# Shaping a minibinder against a bacterial DUF3024 protein

The target was a bacterial DUF3024 domain-containing protein. Its binding site spanned helices, strands and loops, mixing hydrophobic side chains with charged ones, many of them arginines.

Target sequence: MAFSEFEQKRYEKIVGSYIETRRPEPRIRDKLDISYRISGQSIEVFEVRPNWRDSSIIHEHPIAKATYVRTKNNWKIYWMRADLKWHGYEPDSTVKTLEQFIGVIDTDEFGCFWG

Starting binder, a helical protein of 82 residues: NFAEAIERAISIAEERAERLEERAQNNPEALSLLFEIRRAIRKLYRLEDSAGDDDDDDADEDYFNKVMERVKELFPRIERII

Predicted starting complex, target first:
């Protein structure tokens, strides 16, 4: 079940504000940028990289995902590994709030998200 | 000058990675190594972003050197398997 309009607007504010602080300076953004997407019950954070030879081709590389679990009223955290699959984030596999998800990925204790 | 070194490293790594990307298609091991190279390049962009602010920190140069050691290790590994 997708997020309500209220939920989506709230989550966009929370995640969007974080992403804005994480984005590189404008002079770098046409080579590498950071964005997010809300889809279904998940919020995905990803890197945006224009193709080096043809900047009209845009690559998106997943970094982190939070999936809301309504029955438990919490968020499951995933990270993208080199096998190109989402894996549960073992140090903190669930958190209670989206703000806590932000804190986990920002701290990045083990270098799994930003490195 | 440090900022210029970072920019040169990024340019070289991006061009090498792009040349390998098509050849790595349908080769899971090569794609995994490219993923690691893309992570390393992201770290270089973060250093580039911060290097123009102030002077700094010998830790930034040590970090750059560690990232470059990883890059120099990864590219030959891809080239051997594709």
């Amino acid at each position: 079940m997708a997020f309500s309009e209220f939920e989506q607007k709230r989550y966009e504010k929370i995640v969007g504000s974080y992403i804005e602080t994480r984005r590189p300076e404008p002079r770098i953004r046409d080579k590498l940028d950071i964005s997010y997407r809300i889809s279904g019950q998940s919020i995905e954070v990803f890197e945006v990289r224009p193709n080096w030879r043809d900047s009209s081709i845009i690559h998106e590389h997943p970094i982190a995902k939070a999936t809301y679990v309504r029955t438990k009223n919490n968020w499951k955290i995933y990270w993208m590994r080199a096998d190109l699959k989402w894996h549960g984030y073992e140090p903190d596999s669930t958190v209670k709030t989206l703000e806590q998800f932000i804190g986990v990925i920002d701290t990045d204790e083990f270098g799994c998200f930003w490195g | 000058n440090f900022a210029e070194a970072i920019e040169r490293a990024i340019s070289i790594a991006e061009e090498r990675a792009e040349r390998l990307e098509e050849r790595a298609q349908n080769n899971p091991e090569a794609l995994s190594l490219l993923f690691e190279i893309r992570r390393a390049i992201r770290k270089l962009y973060r250093l580039e972003d911060s290097a123009g602010d102030d002077d700094d920190d010998d830790a930034d140069e040590d970090y750059f050197n560690k990232v470059m050691e990883r890059v120099k290790e990864l590219f030959p590994r891809i080239e051997r398997i594709i």

Every structure and binding outcome described here was computed, not measured. Each candidate was made from the best design so far, called the parent, and compared with it. Mutated positions always belong to the binder, and target residues are identified as such.

## 1. R39V

R39, on helix 2, hydrogen-bonded to the backbone of target G111. For this binder, R39V was predicted to hinder binding. Valine made no lasting contact, and a new salt bridge from binder E22 to target R53 did not compensate. The lost hydrogen bond was the likely cost.

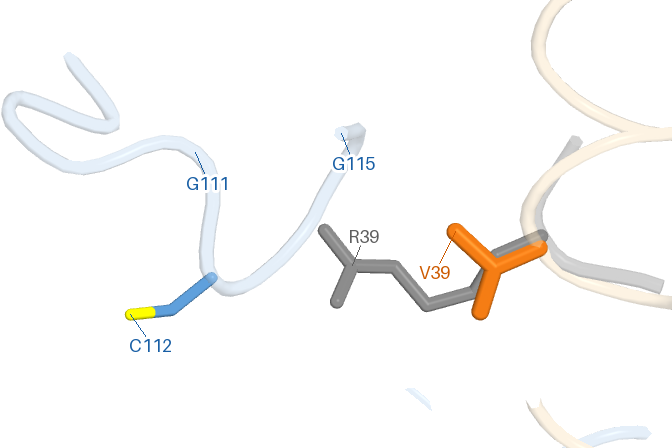
R39V near target G111, C112 and G115, with the old side chain gray, the new one orange and target residues blue. In every panel, a dashed line is a polar contact in that particular model; the text counts only contacts that most of the models share.

## 2. E15D

E15, on helix 1, only grazed target W52. The E15D variant was expected to bind on par with the parent, which was retained. D15 formed a salt bridge with target R53, while binder R38 stopped packing against target R49, so the changes may have cancelled.

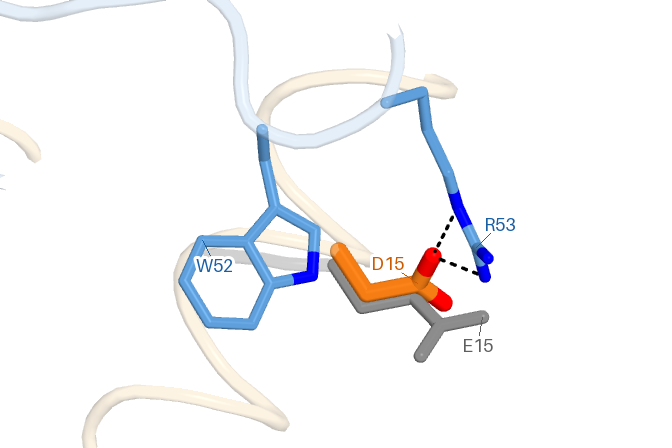
E15D beside target W52 and R53.

## 3. S32I+R39G+Y45W

On helix 2, S32 and R39 hydrogen-bonded to the backbones of target A82 and G111 respectively, and Y45 lay against target K31 and L32. With S32I+R39G+Y45W, modelled binding dropped sharply. No reliable complex emerged, and although both hydrogen-bonding side chains were gone, no single mutation could be blamed.

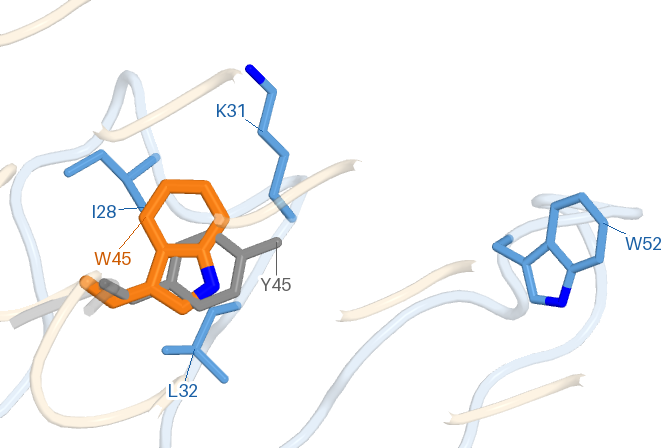
Y45W among target I28, K31, L32 and W52.

## 4. E15Y+E18L

On helix 1, E15 brushed target W52, and E18 rested against target W52 and R53. Predicted binding by E15Y+E18L trailed far behind the parent's. The binder could not be placed with confidence, perhaps because this arginine-bearing loop favored acidic neighbors.

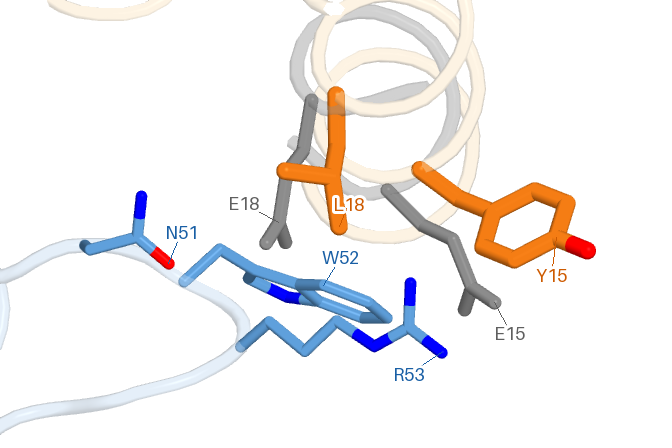
E18L and E15Y near target N51, W52 and R53.

## 5. R46F+D53K+V67I

R46, on helix 2, hydrogen-bonded to the backbone of target W114 but sat near the like charge of target R22. Neither D53, in a loop, nor V67, on helix 3, made steady contact. The computed outcome for R46F+D53K+V67I was a gain, and this candidate became the parent.

F46 packed against target I34, K53 formed a salt bridge with target E25, and I67 stayed off the interface. Exchanging repulsion for hydrophobic packing and adding a charge pair could each have helped, but their contributions were not separated.

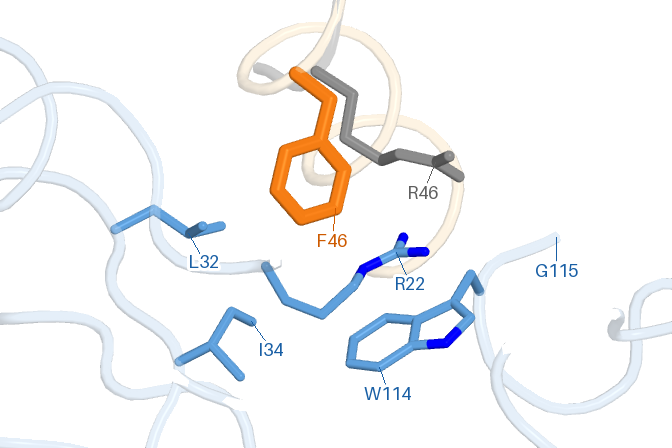
R46F among target R22, L32, I34 and W114.

## 6. L31I+F46I

On helix 2, L31 lightly touched target L84, and F46 lay against target I34. Carrying L31I+F46I, the binder was predicted to attach much less firmly. No dependable binding arrangement was found. Isoleucine may have lacked the ring's reach at position 46, though L31I could also have contributed.

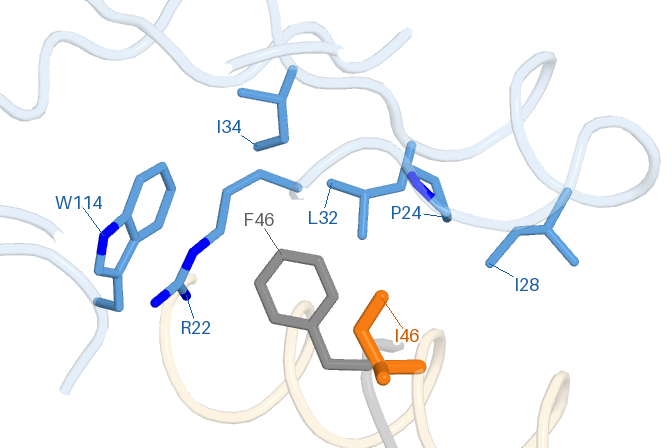
F46I among target R22, P24, L32 and I34.

## 7. I6F+E15K+G52D

I6, on helix 1, and G52, in a loop, had no steady partners, while E15 grazed target W52. I6F+E15K+G52D was predicted to hinder binding.

F6 made no lasting contact, K15 packed against target W52, and D52 paired with target R27. However, binder E48 lost its contacts with target I28 and K31, and binder R38 lost a hydrogen bond to target R49. The new contacts apparently did not repay those lost.

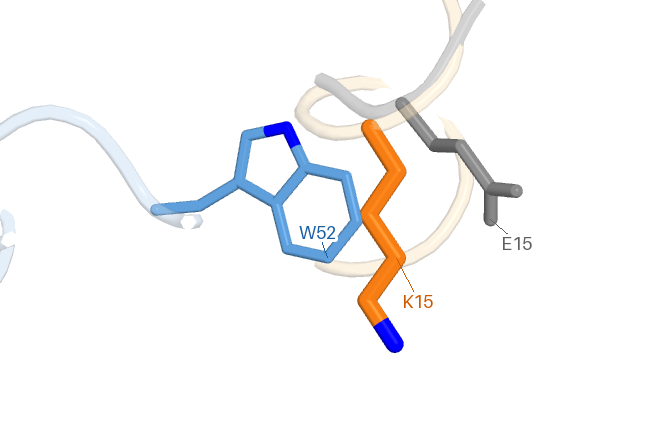
E15K beside target W52.

## 8. L31F+F35T+K53Y

L31 brushed target L84, F35 on helix 2 lay across target M80, R81, A82 and L84, and K53 paired with target E25. For L31F+F35T+K53Y, binding was expected to be much weaker than the parent's. The binder's placement was uncertain. Losing a broad aromatic surface and a salt bridge together was a plausible cause.

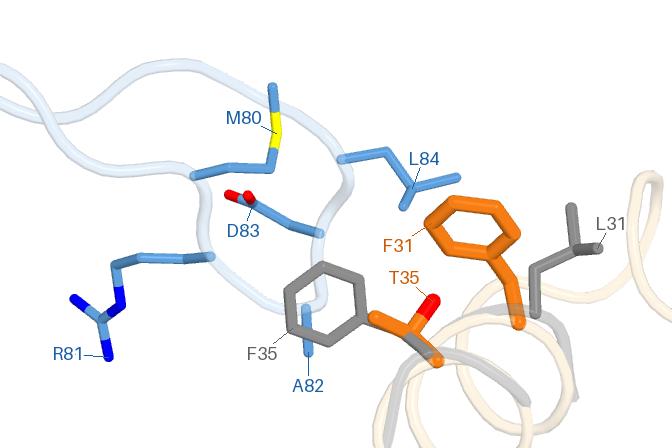
F35T and L31F, overlaid on the parent's pose, near target M80 through L84.

## 9. R39S+E48W

R39 bonded to the backbone of target G111. E48, late in helix 2, made a backbone hydrogen bond to target R27, touched target I28 and formed a salt bridge with target K31. With R39S+E48W, modelled binding dropped.

S39 had no steady partner. W48 kept the backbone bond and packed against target I28 and K31, which probably could not make up for the missing salt bridge and arginine hydrogen bond.

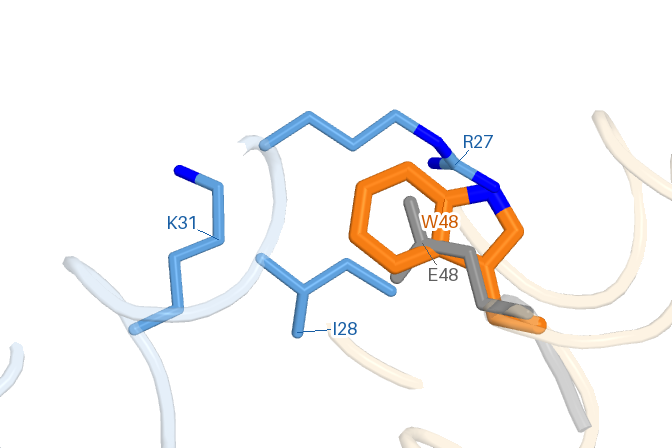
E48W beside target R27, I28 and K31.

## 10. R42A

R42, on helix 2, packed against target L32 and I63, formed a salt bridge with target E47 and hydrogen-bonded to the backbone of target F113. Predicted binding by R42A fell far short of the parent's.

Alanine only grazed target L32 and E47. Binder R39 switched from target G111 to target E47, and binder E48 lost contacts too. Arginine evidently suited this site by combining a long stem for packing with a charged, hydrogen-bonding tip.

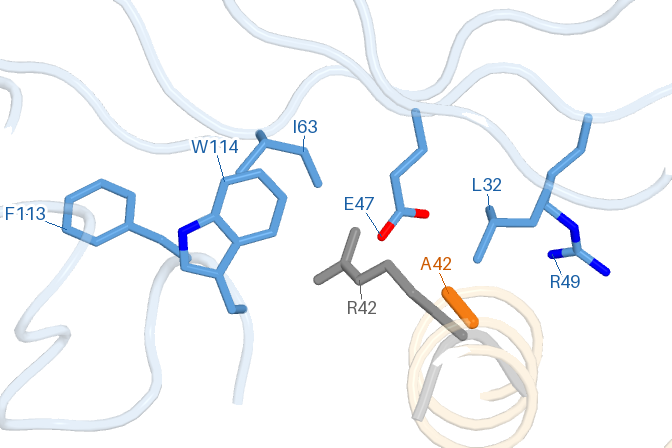
R42A among target L32, E47, I63 and F113.

## 11. E15R+I41T+K43L

E15 skimmed target W52, while on helix 2, I41 skimmed target R49 and K43 rested on target G115. The computed outcome for E15R+I41T+K43L was a large loss. No trustworthy complex was available to explain it, though R15 may have been repelled by target R53.

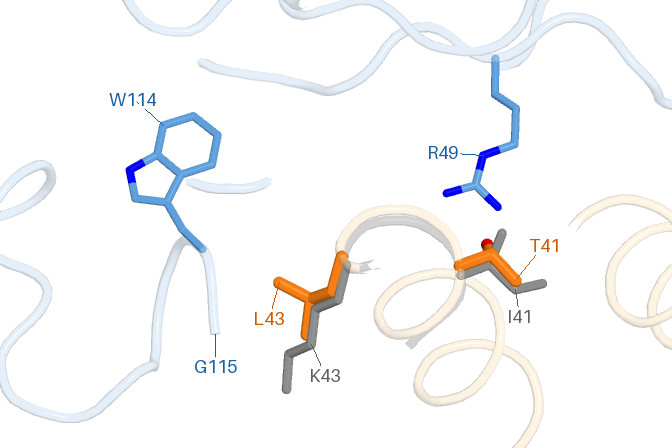
K43L and I41T, overlaid on the parent's pose, near target R49, W114 and G115.

## 12. F35M+R38L+Y45H

Along helix 2, F35 covered the patch around target M80, R38 made a backbone hydrogen bond to the like-charged target R49, and Y45 touched target K31 and L32. Carrying F35M+R38L+Y45H, the binder was predicted to attach far less firmly. Its position was unresolved, possibly because two large rings were replaced at once.

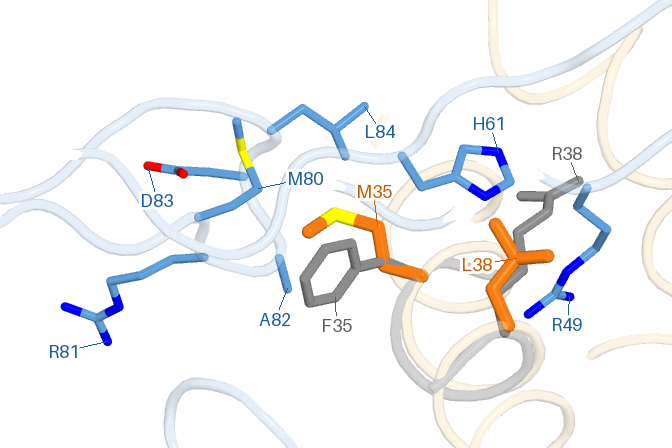
F35M and R38L, overlaid on the parent's pose, near target R49, H61 and M80 through L84.

## 13. E15Q+F46V

E15 grazed target W52, and F46 packed against target I34. E15Q+F46V was predicted to hinder binding severely. Q15 rested on target W52, but V46 made no steady contact, and binder R38, R42 and E48 each lost an interaction. As in candidate 6, the result suggested that a smaller, branched side chain could not replace F46, although neither candidate isolated that change.

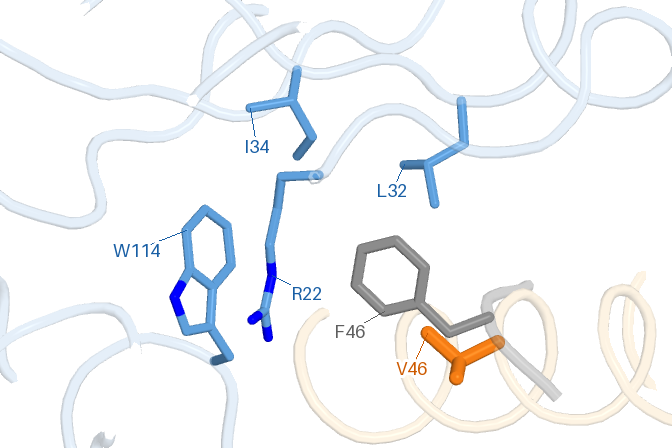
F46V among target R22, L32, I34 and W114.

## 14. E22M+F35I

E22, on helix 1, had no steady partner, whereas F35 lay across target M80, R81, A82 and L84. For E22M+F35I, binding was expected to be much weaker than the parent's. No convincing complex formed. Loss of the flat ring was the likelier cause, since only F35 had held the target.

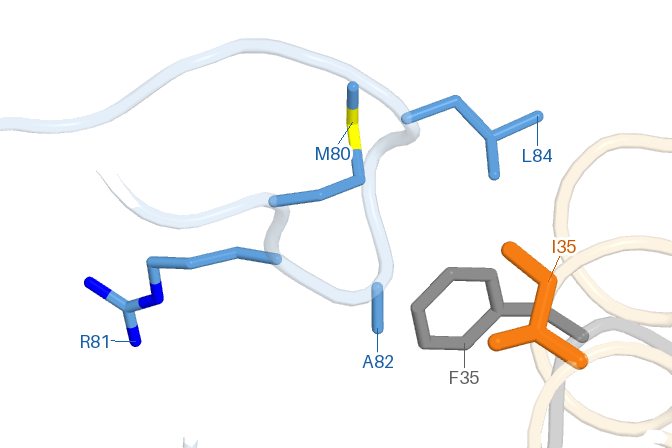
F35I beside target M80, R81, A82 and L84.

## 15. E18D+R38N

In this parent, E18 hydrogen-bonded to target N51, and R38 made its backbone bond to target R49 despite their like charges. With E18D+R38N, modelled binding rose, and both mutations were carried forward.

D18 packed against target W52 and R53, forming a salt bridge with the latter. N38 hydrogen-bonded to target R49 and touched target H61. Binder I41 and Y45 also settled against target R49, although binder S32 let go of target A82. Better charge matching with the two target arginines probably explained the pair's gain.

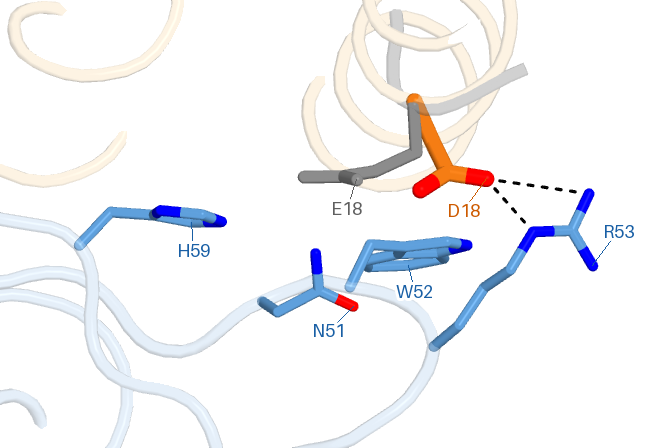
E18D near target N51, W52, R53 and H59.

## 16. D49G

D49, at the end of helix 2, touched target P24, E25 and I28 and hydrogen-bonded to the backbone of target E25. Predicted binding by D49G surpassed the parent's, making it the new parent.

G49 made a backbone hydrogen bond to target R27, while binder F46 reached target P24 and binder L31 reached target D83. Removing the side chain may have let the whole helix seat better.

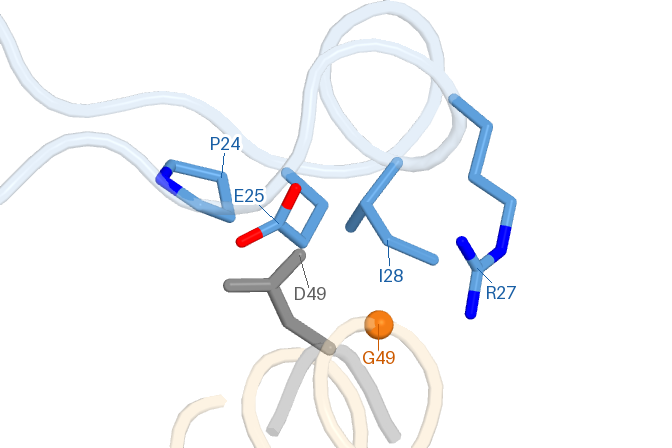
D49G among target P24, E25, R27 and I28.

## 17. E14F+L31R

E14, on helix 1, formed a salt bridge with target R49 and touched target W52, while L31 lay against target D83 and L84. Relative to the parent, the computed outcome for E14F+L31R was a heavy loss. The binder found no reliable placement, plausibly because a charge pair and a nonpolar contact were disrupted together.

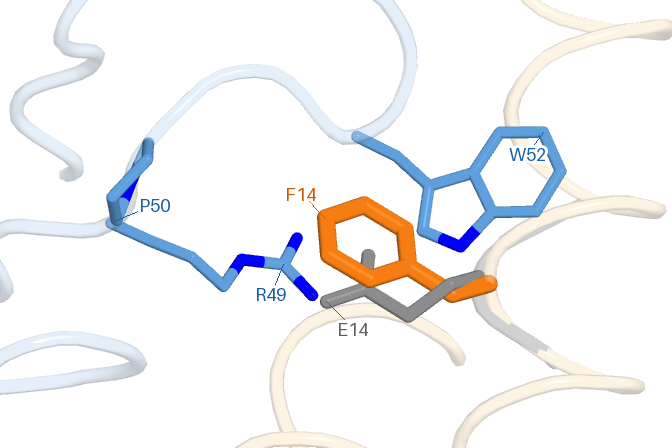
E14F, overlaid on the parent's pose, near target R49, P50 and W52.

## 18. E15K+K43R+E48L

E15 now packed against target W52, K43 touched target G115, and E48 engaged target R27, I28 and K31. Carrying E15K+K43R+E48L, the binder was predicted to attach much less firmly.

K15 and R43 kept their partners, but L48 could not form the salt bridge with target K31. Binder L31 and K53 also lost packing. The missing bridge and the added positive charge near an arginine-rich site were likely contributors.

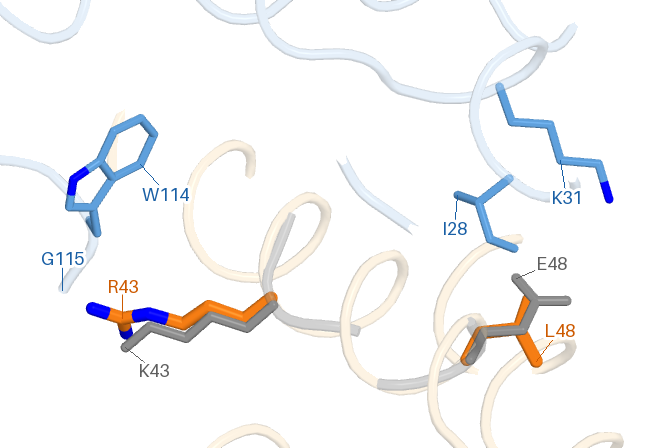
E48L and K43R near target I28, K31, W114 and G115.

## What the target wants from a binder

The best design was candidate 16, which carried E18D+R38N+R46F+D49G+D53K+V67I. It was predicted to bind far better than the starting design, with a confidently modelled interface.

Final sequence: NFAEAIERAISIAEERADRLEERAQNNPEALSLLFEINRAIRKLYFLEGSAGKDDDDDADEDYFNKIMERVKELFPRIERII

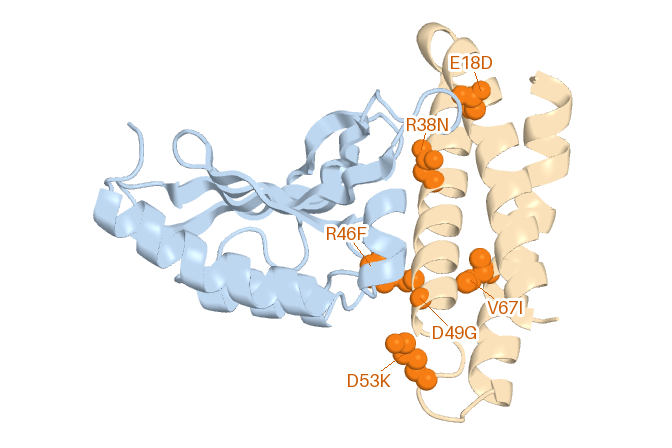
The final complex, with the target pale blue, the binder pale orange and side chains that differ from the start as orange spheres.

The predictions favored an interface carried by binder helix 2. Single mutations supported arginine at position 42, reaching target E47 and F113, arginine at 39, bonding to target G111, and glycine at 49. Combined mutations pointed less directly to large aromatic side chains: F35 by target M80, Y45 by target K31 and L32, and F46 by target P24, L32 and I34.

Around this core, the predictions favored complementary charges. Binder E14, D18 and E48 paired with target R49, R53 and K31 respectively, binder K53 paired with target E25, and the binder's neutral N38 bonded to target R49. They argued against shortening the two arginines, replacing the phenylalanines with smaller side chains or giving up those salt bridges, and more tentatively against positive charge at binder position 15.